User: The target is a bacterial phosphoesterase, or possibly one domain of it. Its sequence is: MKIGIISDSHENMPAIAVAVKIFNNEKVKRVFHAGDIISPITHTEFKKLKCPLTAVFGNNDGEREYLKEKFKGLAEFYDFYSGECGGRRIFMVHVPDFVEEIAGRGNYDIVIYGHTHITDIRKSGATLIINPGECGSWLLGKKSVVILETKDLSYKLIDL

The starting design is a 63-residue minibinder: QISKERTERRVELALKFVLAFLRKGGNATADDIEFFDLLYAILDDEEYELVSRMKKRYLEENR

This is the structural model for those sequences.
Amino acid sequence: MKIGIISDSHENMPAIAVAVKIFNNEKVKRVFHAGDIISPITHTEFKKLKCPLTAVFGNNDGEREYLKEKFKGLAEFYDFYSGECGGRRIFMVHVPDFVEEIAGRGNYDIVIYGHTHITDIRKSGATLIINPGECGSWLLGKKSVVILETKDLSYKLIDL
Amino acid sequence: QISKERTERRVELALKFVLAFLRKGGNATADDIEFFDLLYAILDDEEYELVSRMKKRYLEENR
Repeated sequence: MKIGIISDSHENMPAIAVAVKIFNNEKVKRVFHAGDIISPITHTEFKKLKCPLTAVFGNNDGEREYLKEKFKGLAEFYDFYSGECGGRRIFMVHVPDFVEEIAGRGNYDIVIYGHTHITDIRKSGATLIINPGECGSWLLGKKSVVILETKDLSYKLIDL
Repeated sequence: QISKERTERRVELALKFVLAFLRKGGNATADDIEFFDLLYAILDDEEYELVSRMKKRYLEENR
């Protein structure tokens, strides 16, 4: 099963549109968003996804009830995500503070985080840690997303 | 000083997760419960005591 991983998309509508096209073209079955969606206006582009969106709240996600309402039917929002997808145990949280310890315990196959705006893809034992980098920079900074295959944990980091 | 600030940040974050779990009540899943147990396992003794004390205070203030 292919999944998409995106974070810190903020209000960069053109970058979100590119990311959505990539996820749809790759035929991902689910997209995980590690936080900082920020604005309900981004629903205009995220609604073009052909699969469900699972999101956690970031530190800059202010109008949380409004986000939930606007994204109803498209996205589920969590303070943290702990669950299963494609036979893999996935933990997702926005901030990095416990990521190393959670991954080191070996309870999850994949640990996803955001916040730093810096890509980070590495293993802790058998657990794959992923920060996809930011989607939403208006500056000359790098923008990226990840496509991951759950069967073998292979991945592609894709520049936007 | 850095260690104290790191401890305070970790306690604050852990408390947010604990409160998110409590808000679920009877809607908590097996995955939620497993993470809750993991969270307490990774806190050191000082962090555990602080989180537990602040949780108790929060519950008393919101009865």

What does the site look like?

Model: The target offers a hydrophobic patch of Phe80, Phe91, Val93, Val95, Phe98 and Ile102, bordered by charged residues including Asp79, Arg89, Asp97, Glu101 and Arg105. The binder lays two helices against it. All structures and outcomes here are computed predictions, with no binding measurements behind them.

User: Which way does Arg10Tyr move affinity?

Model: Downward; affinity is predicted to drop. Arg10, in the binder's first helix, lies against target Phe98 and forms a salt bridge with Glu101. Tyrosine has no positive charge for that pairing, which may be why the variant cannot be placed reliably on the target. The starting design remains the running best.

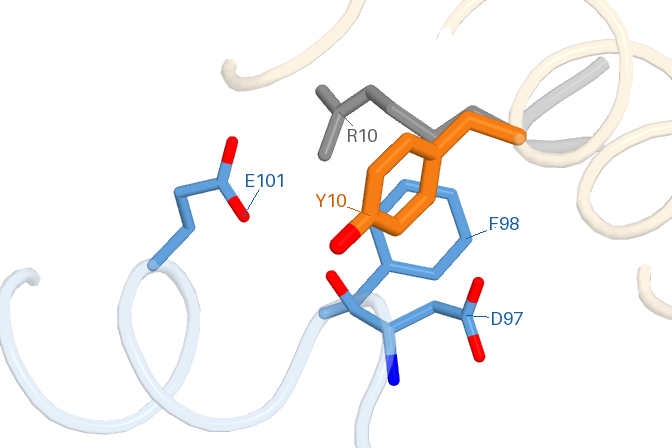
Arg10Tyr is overlaid on the earlier pose, with the old side chain gray, the new one orange, and target Asp97, Phe98 and Glu101 blue. Only one of the repeated predictions is pictured each time, with dashes for its possible hydrogen bonds; only those that persist from model to model count as bonds in the text.

User: Does Ile42Glu do anything to binding?

Model: Yes, it weakens predicted binding. Ile42, in the binder's second helix, touches target Phe98, Glu101 and Arg105. No dependable complex emerges with glutamate. Although it could pair with Arg105, a negative charge beside Phe98 and Glu101 plausibly costs more than that would repay.

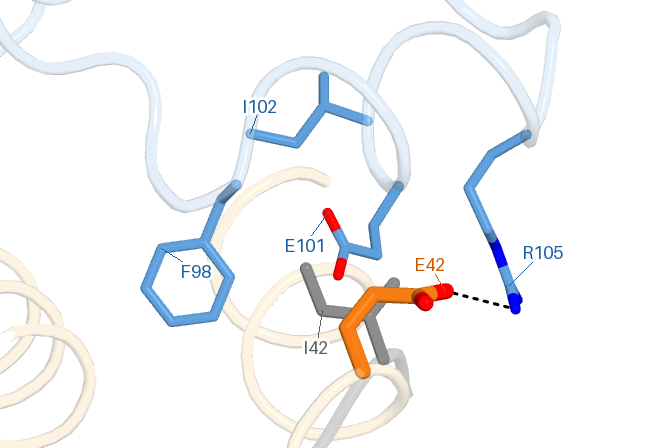
Ile42Glu is shown with target Phe98, Glu101, Ile102 and Arg105.

User: How does binding shift, if at all, with Ala14Met?

Model: It shifts downward in the prediction. The binder's Ala14 sets its methyl group against target Phe98 from the first helix. Methionine leaves the docking uncertain, perhaps because there is no room for a long side chain.

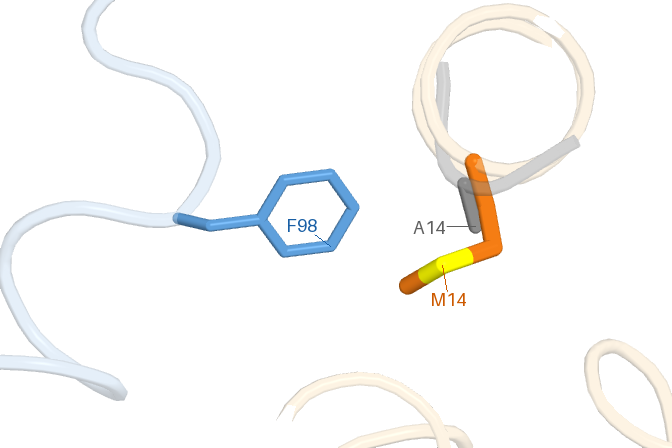
Ala14Met appears beside target Phe98.

User: What would you anticipate from Leu39Gln?

Model: A decline in predicted binding. Leu39, on the binder's second helix, also rests against target Phe98. Glutamine's polar amide is probably a poor substitute for hydrocarbon against that ring, and the variant has no convincing placement.

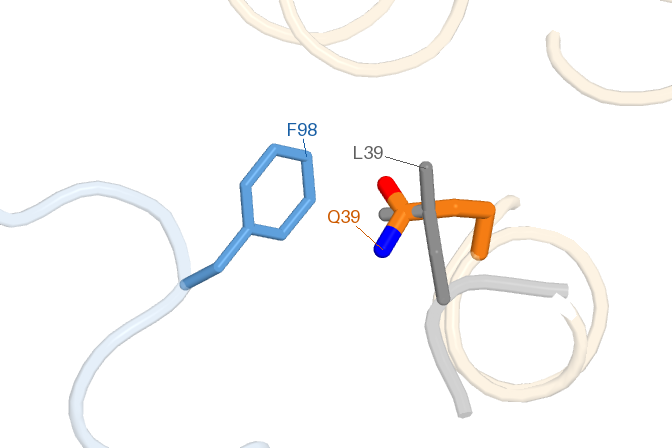
Leu39Gln is drawn with target Phe98.

User: Predict the direction in which Phe17Val shifts affinity.

Model: Downward; affinity is expected to fall. From the first helix, the binder's Phe17 spans target Phe80, Val93 and Phe98. Valine is hydrophobic too, but probably too short to bridge them. Its own contacts cannot be established.

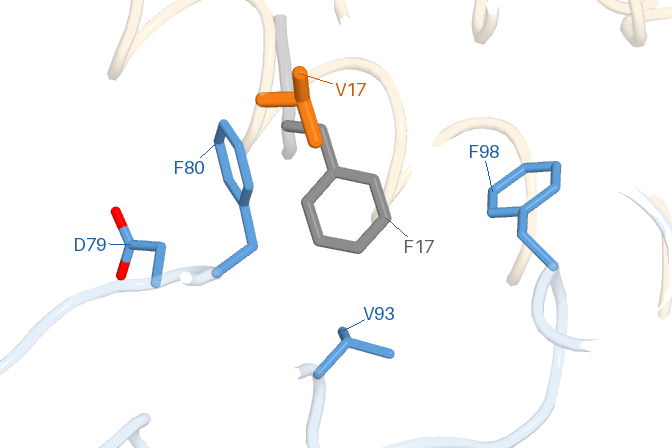
Phe17Val is shown among target Asp79, Phe80, Val93 and Phe98.

User: Does Ala14Ile affect binding at all?

Model: Yes, it is predicted to weaken it. Isoleucine puts a branched side chain where the binder's alanine meets target Phe98, and the complex becomes uncertain. Together with the methionine result, this suggests that the position needs to stay small.

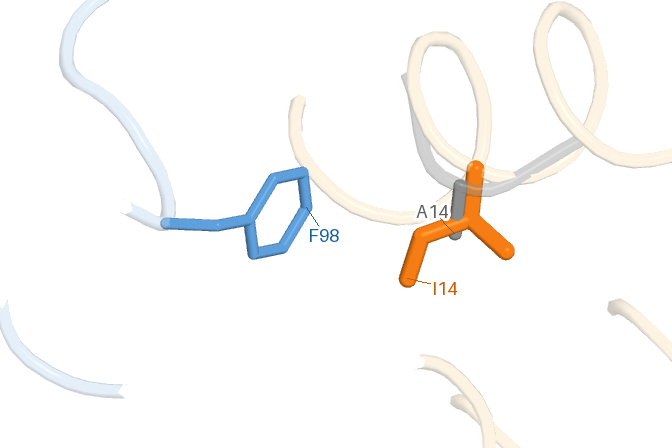
Ala14Ile appears next to target Phe98.

User: Can you tell me how binding shifts with Leu43Phe?

Model: Modelled binding shifts downward. Leu43, in the loop after the binder's second helix, touches target Phe98. Two aromatic rings can pack well, but this variant finds no trustworthy arrangement, so the larger, rigid ring may not fit leucine's space.

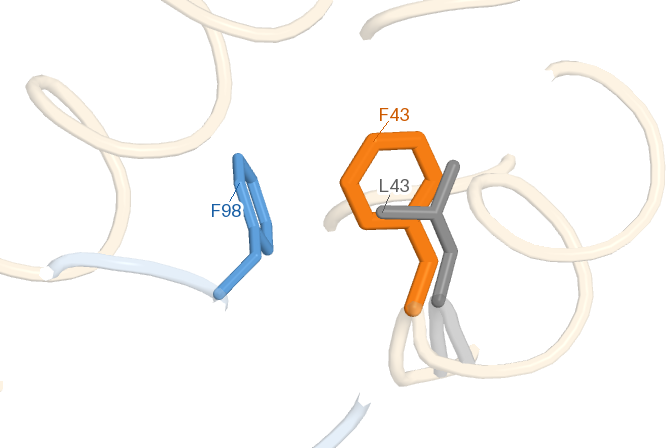
Leu43Phe is shown with target Phe98.

User: What outcome would you expect from Phe17Ile?

Model: A predicted decline. Isoleucine is larger than valine, yet it too leaves the binder without a reliable placement. Reaching across target Phe80, Val93 and Phe98 seems to take the length and flat face of a ring.

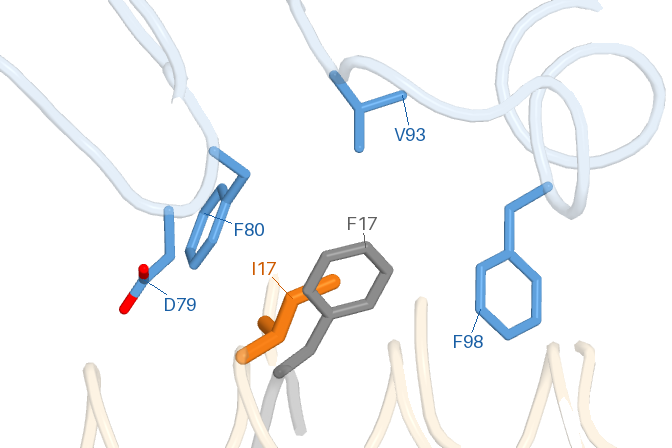
Phe17Ile is drawn among target Asp79, Phe80, Val93 and Phe98.

User: Which way does Ala20Phe move affinity?

Model: Downward; computed affinity drops. Ala20, on the binder's first helix, sits against target Asp79. A phenyl ring may crowd that loop, though the variant's structure is too uncertain to confirm it. The running best is still the starting design.

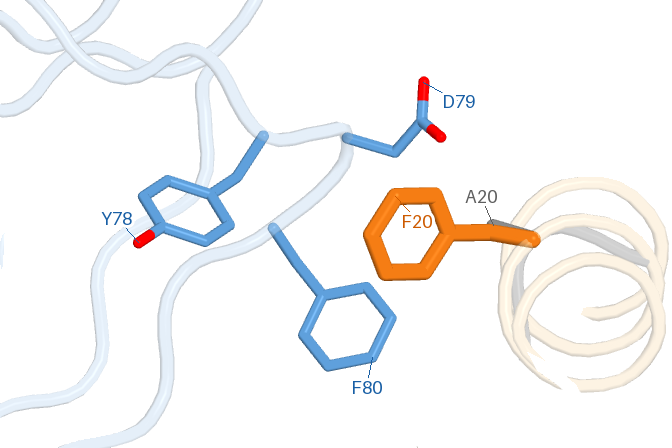
Ala20Phe is overlaid on the earlier pose beside target Tyr78, Asp79 and Phe80.

User: Does Ile33Arg do anything to binding?

Model: Yes, it strengthens predicted binding. Neither residue makes a consistent target contact from this spot on the second helix, although binder Ala20 gains one with target Phe80. The contacts offer no direct explanation; arginine may simply suit an exposed position better. This variant becomes the running best.

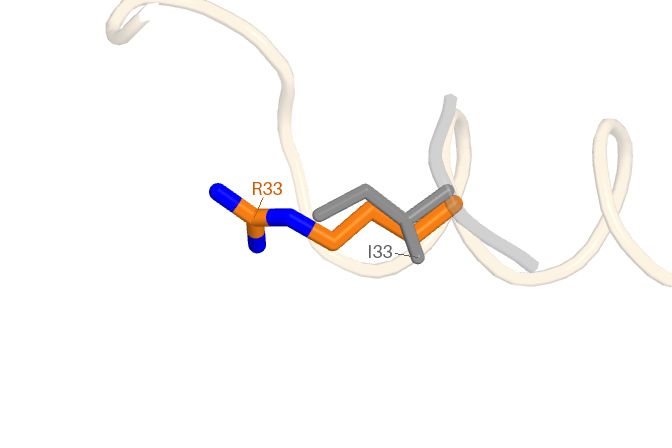
Ile33Arg is shown with no target residue near enough to draw.

User: How does binding shift, if at all, with Ala41Gly?

Model: It hardly shifts in the prediction. Alanine and glycine both just graze target Arg105 from the second helix, so the methyl group seems to add little. Binder Leu38 picks up a contact with target Asn107, but the swap is not kept.

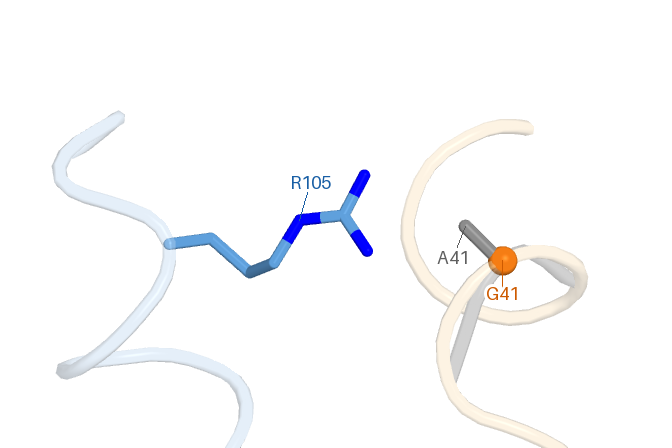
Ala41Gly appears beside target Arg105.

User: What would you anticipate from Lys16Arg?

Model: Essentially no change in predicted binding. Lys16, on the binder's first helix, has no lasting target contact, while arginine comes near the similarly positive target Arg64. Binder Ala20 loses touch with target Phe80, and binder Arg23 loses a salt bridge to target Asp79, without evident cost. The running best keeps lysine.

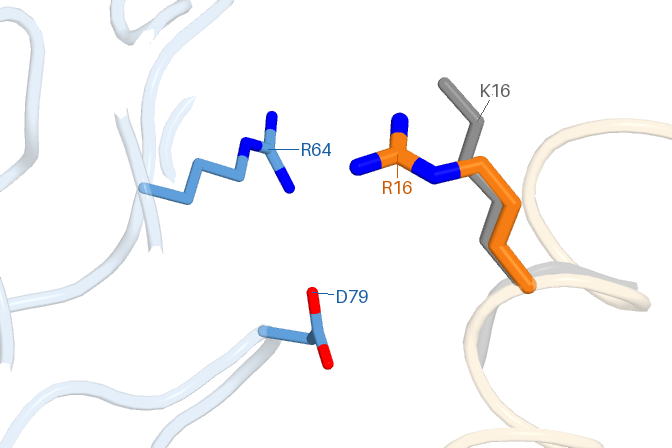
Lys16Arg is shown with target Arg64 and Asp79.

User: Predict how Phe36Met moves affinity.

Model: Upward; predicted affinity rises greatly. Phe36, on the binder's second helix, does not consistently engage the target, whereas methionine settles against target Phe80. Its flexible chain may reach a surface that the rigid ring cannot. The gain comes despite lost binder-to-target contacts: Ala20 with Phe80, the Arg23 salt bridge to Asp79, and the Glu34 hydrogen bond to Asn107. Met36 joins Arg33 in the running best.

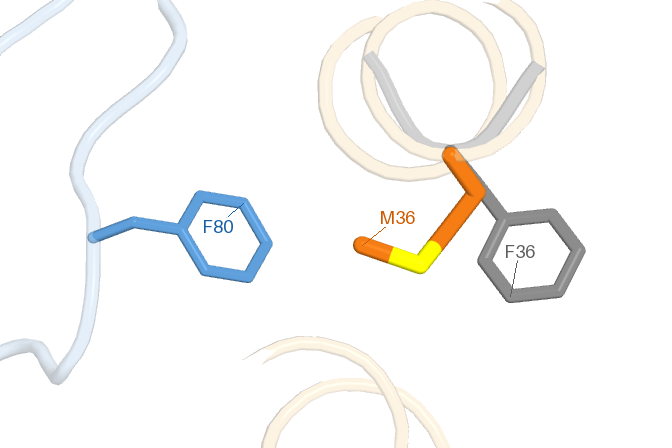
Phe36Met is drawn beside target Phe80.

User: Does Leu13Asn affect binding at all?

Model: Yes, it weakens modelled binding. Leu13, on the binder's first helix, covers target Val95, Asp97 and Phe98. Asparagine trades that packing for a hydrogen bond to Asp97, and binder Met36 leaves target Phe80. Binder Arg10 gains a hydrogen bond to the target's Asp97 backbone, and binder Arg23 regains its salt bridge, but these polar links apparently cannot replace the hydrophobic burial. Leucine stays.

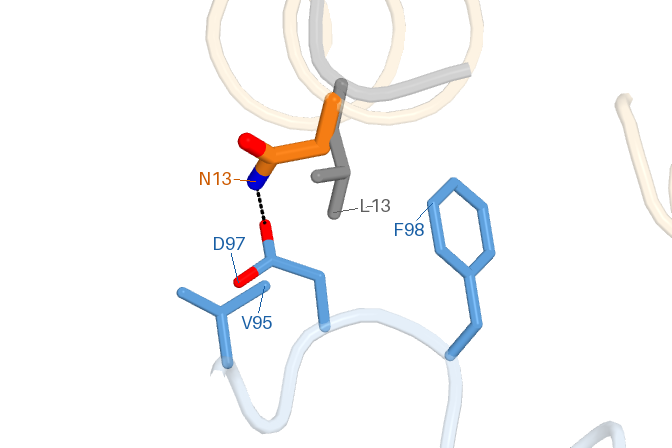
Leu13Asn is shown with target Val95, Asp97 and Phe98.

User: Can you tell me how binding shifts with Phe17Tyr?

Model: It shifts upward in the prediction. Tyrosine preserves the ring's contacts with target Phe80, Val93 and Phe98, while binder Ala20, Phe21 and Asp32 all gain contact with Phe80. No hydrogen bond to the target appears for the hydroxyl, so the benefit may come from closer seating around Phe80. Tyr17 is carried into the running best.

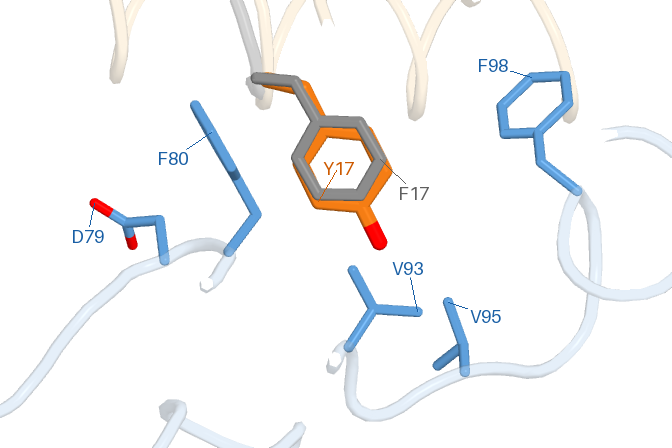
Phe17Tyr appears among target Asp79, Phe80, Val93, Val95 and Phe98.

User: What would you expect from Lys16Arg on this background?

Model: Essentially no predicted change. Here both lysine and arginine lie near target Arg64, so the swap presumably leaves any repulsion in place. Binder Tyr17 adds a contact with target Asp79, but the running best is unchanged.

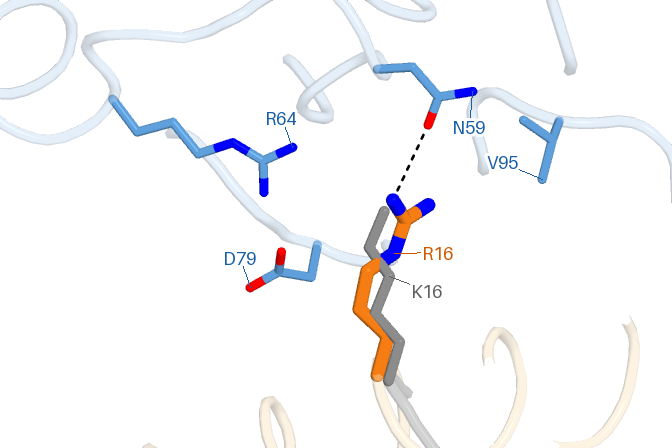
Lys16Arg is drawn with target Asn59, Arg64, Asp79 and Val95.

User: Which way does Leu38Phe move affinity?

Model: Downward; predicted affinity drops sharply. In the running best, Leu38 on the second helix rests against target Arg105. Phenylalanine also reaches target Glu101 and Ile102, but binder Ala41 loses its backbone hydrogen bond to Arg105, and binder Ala20 parts from target Phe80. The ring may wedge the binder out of position, so touching more of the target need not mean fitting better. Leucine is retained.

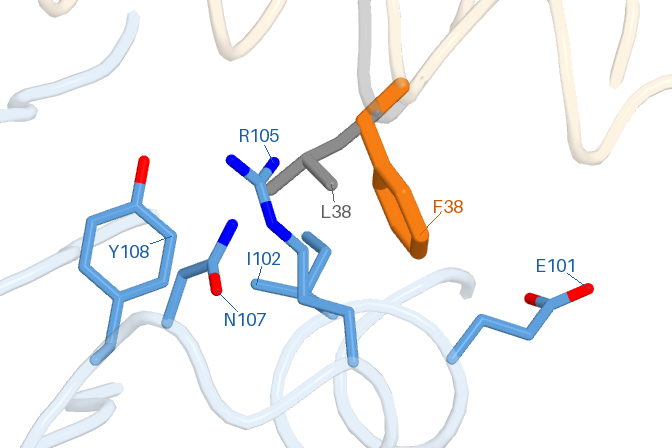
Leu38Phe is shown with target Glu101, Ile102, Arg105, Asn107 and Tyr108.

User: Does Ala41Gly do anything on this background?

Model: Not really; it is predicted to be neutral. The binder's Ala41 now hydrogen-bonds to target Arg105 through its backbone, which glycine does too. Binder Tyr17 gains a contact with target Asp79 to no clear benefit, and alanine stays.

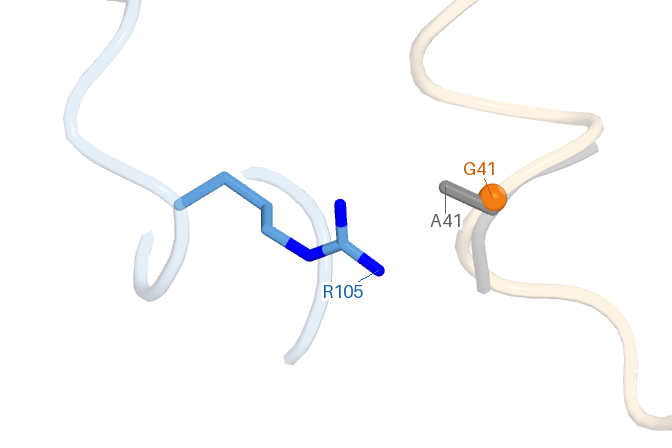
Ala41Gly is drawn next to target Arg105.

User: Which design is best overall?

Model: The one combining Phe17Tyr, Ile33Arg and Phe36Met. It is predicted to bind far better than the starting design, with a confidently modelled interface. Its sequence is: QISKERTERRVELALKYVLAFLRKGGNATADDREFMDLLYAILDDEEYELVSRMKKRYLEENR

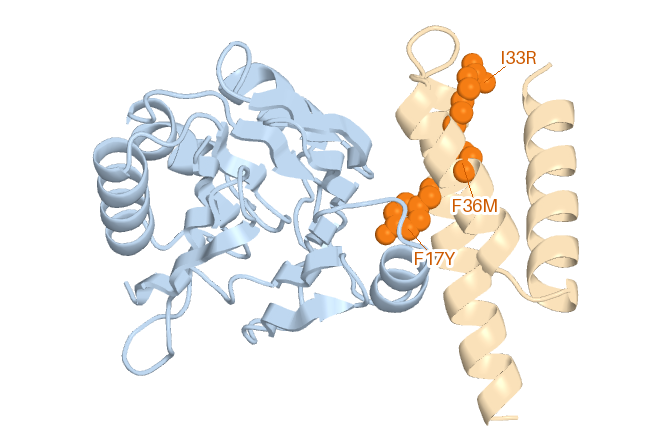
The whole final complex shows the target in pale blue and the binder in pale orange, with the side chains from Phe17Tyr, Ile33Arg and Phe36Met as orange spheres.

User: What does this target want from a binder?

Model: The predictions favor closely fitted hydrophobic packing around target Phe98 and Phe80. Around Phe98, that means a small alanine at binder position 14 and aliphatic side chains at 13, 39, 42 and 43. Binder position 17 bridges both target rings and favors an aromatic residue, with tyrosine the best of those tried. Target Phe80 also meets binder Ala20, Phe21, Asp32 and Phe35, and flexible methionine at 36 does much better beside it than phenylalanine.

At the rim, the best design pairs opposite charges: binder Arg9 and Arg10 with target Asp97 and Glu101, and binder Asp31 and Glu34 with target Arg89. Of these, only Arg10 is probed by a swap. Arginine is favored over isoleucine at binder position 33 without a direct contact, while arginine at 16 and glycine at 41 make little difference.

The predictions disfavor extra bulk at binder positions 14, 20, 38 and 43, polar replacements at 13, 39 and 42, short branched residues at 17, and trading the charge of Arg10 for tyrosine.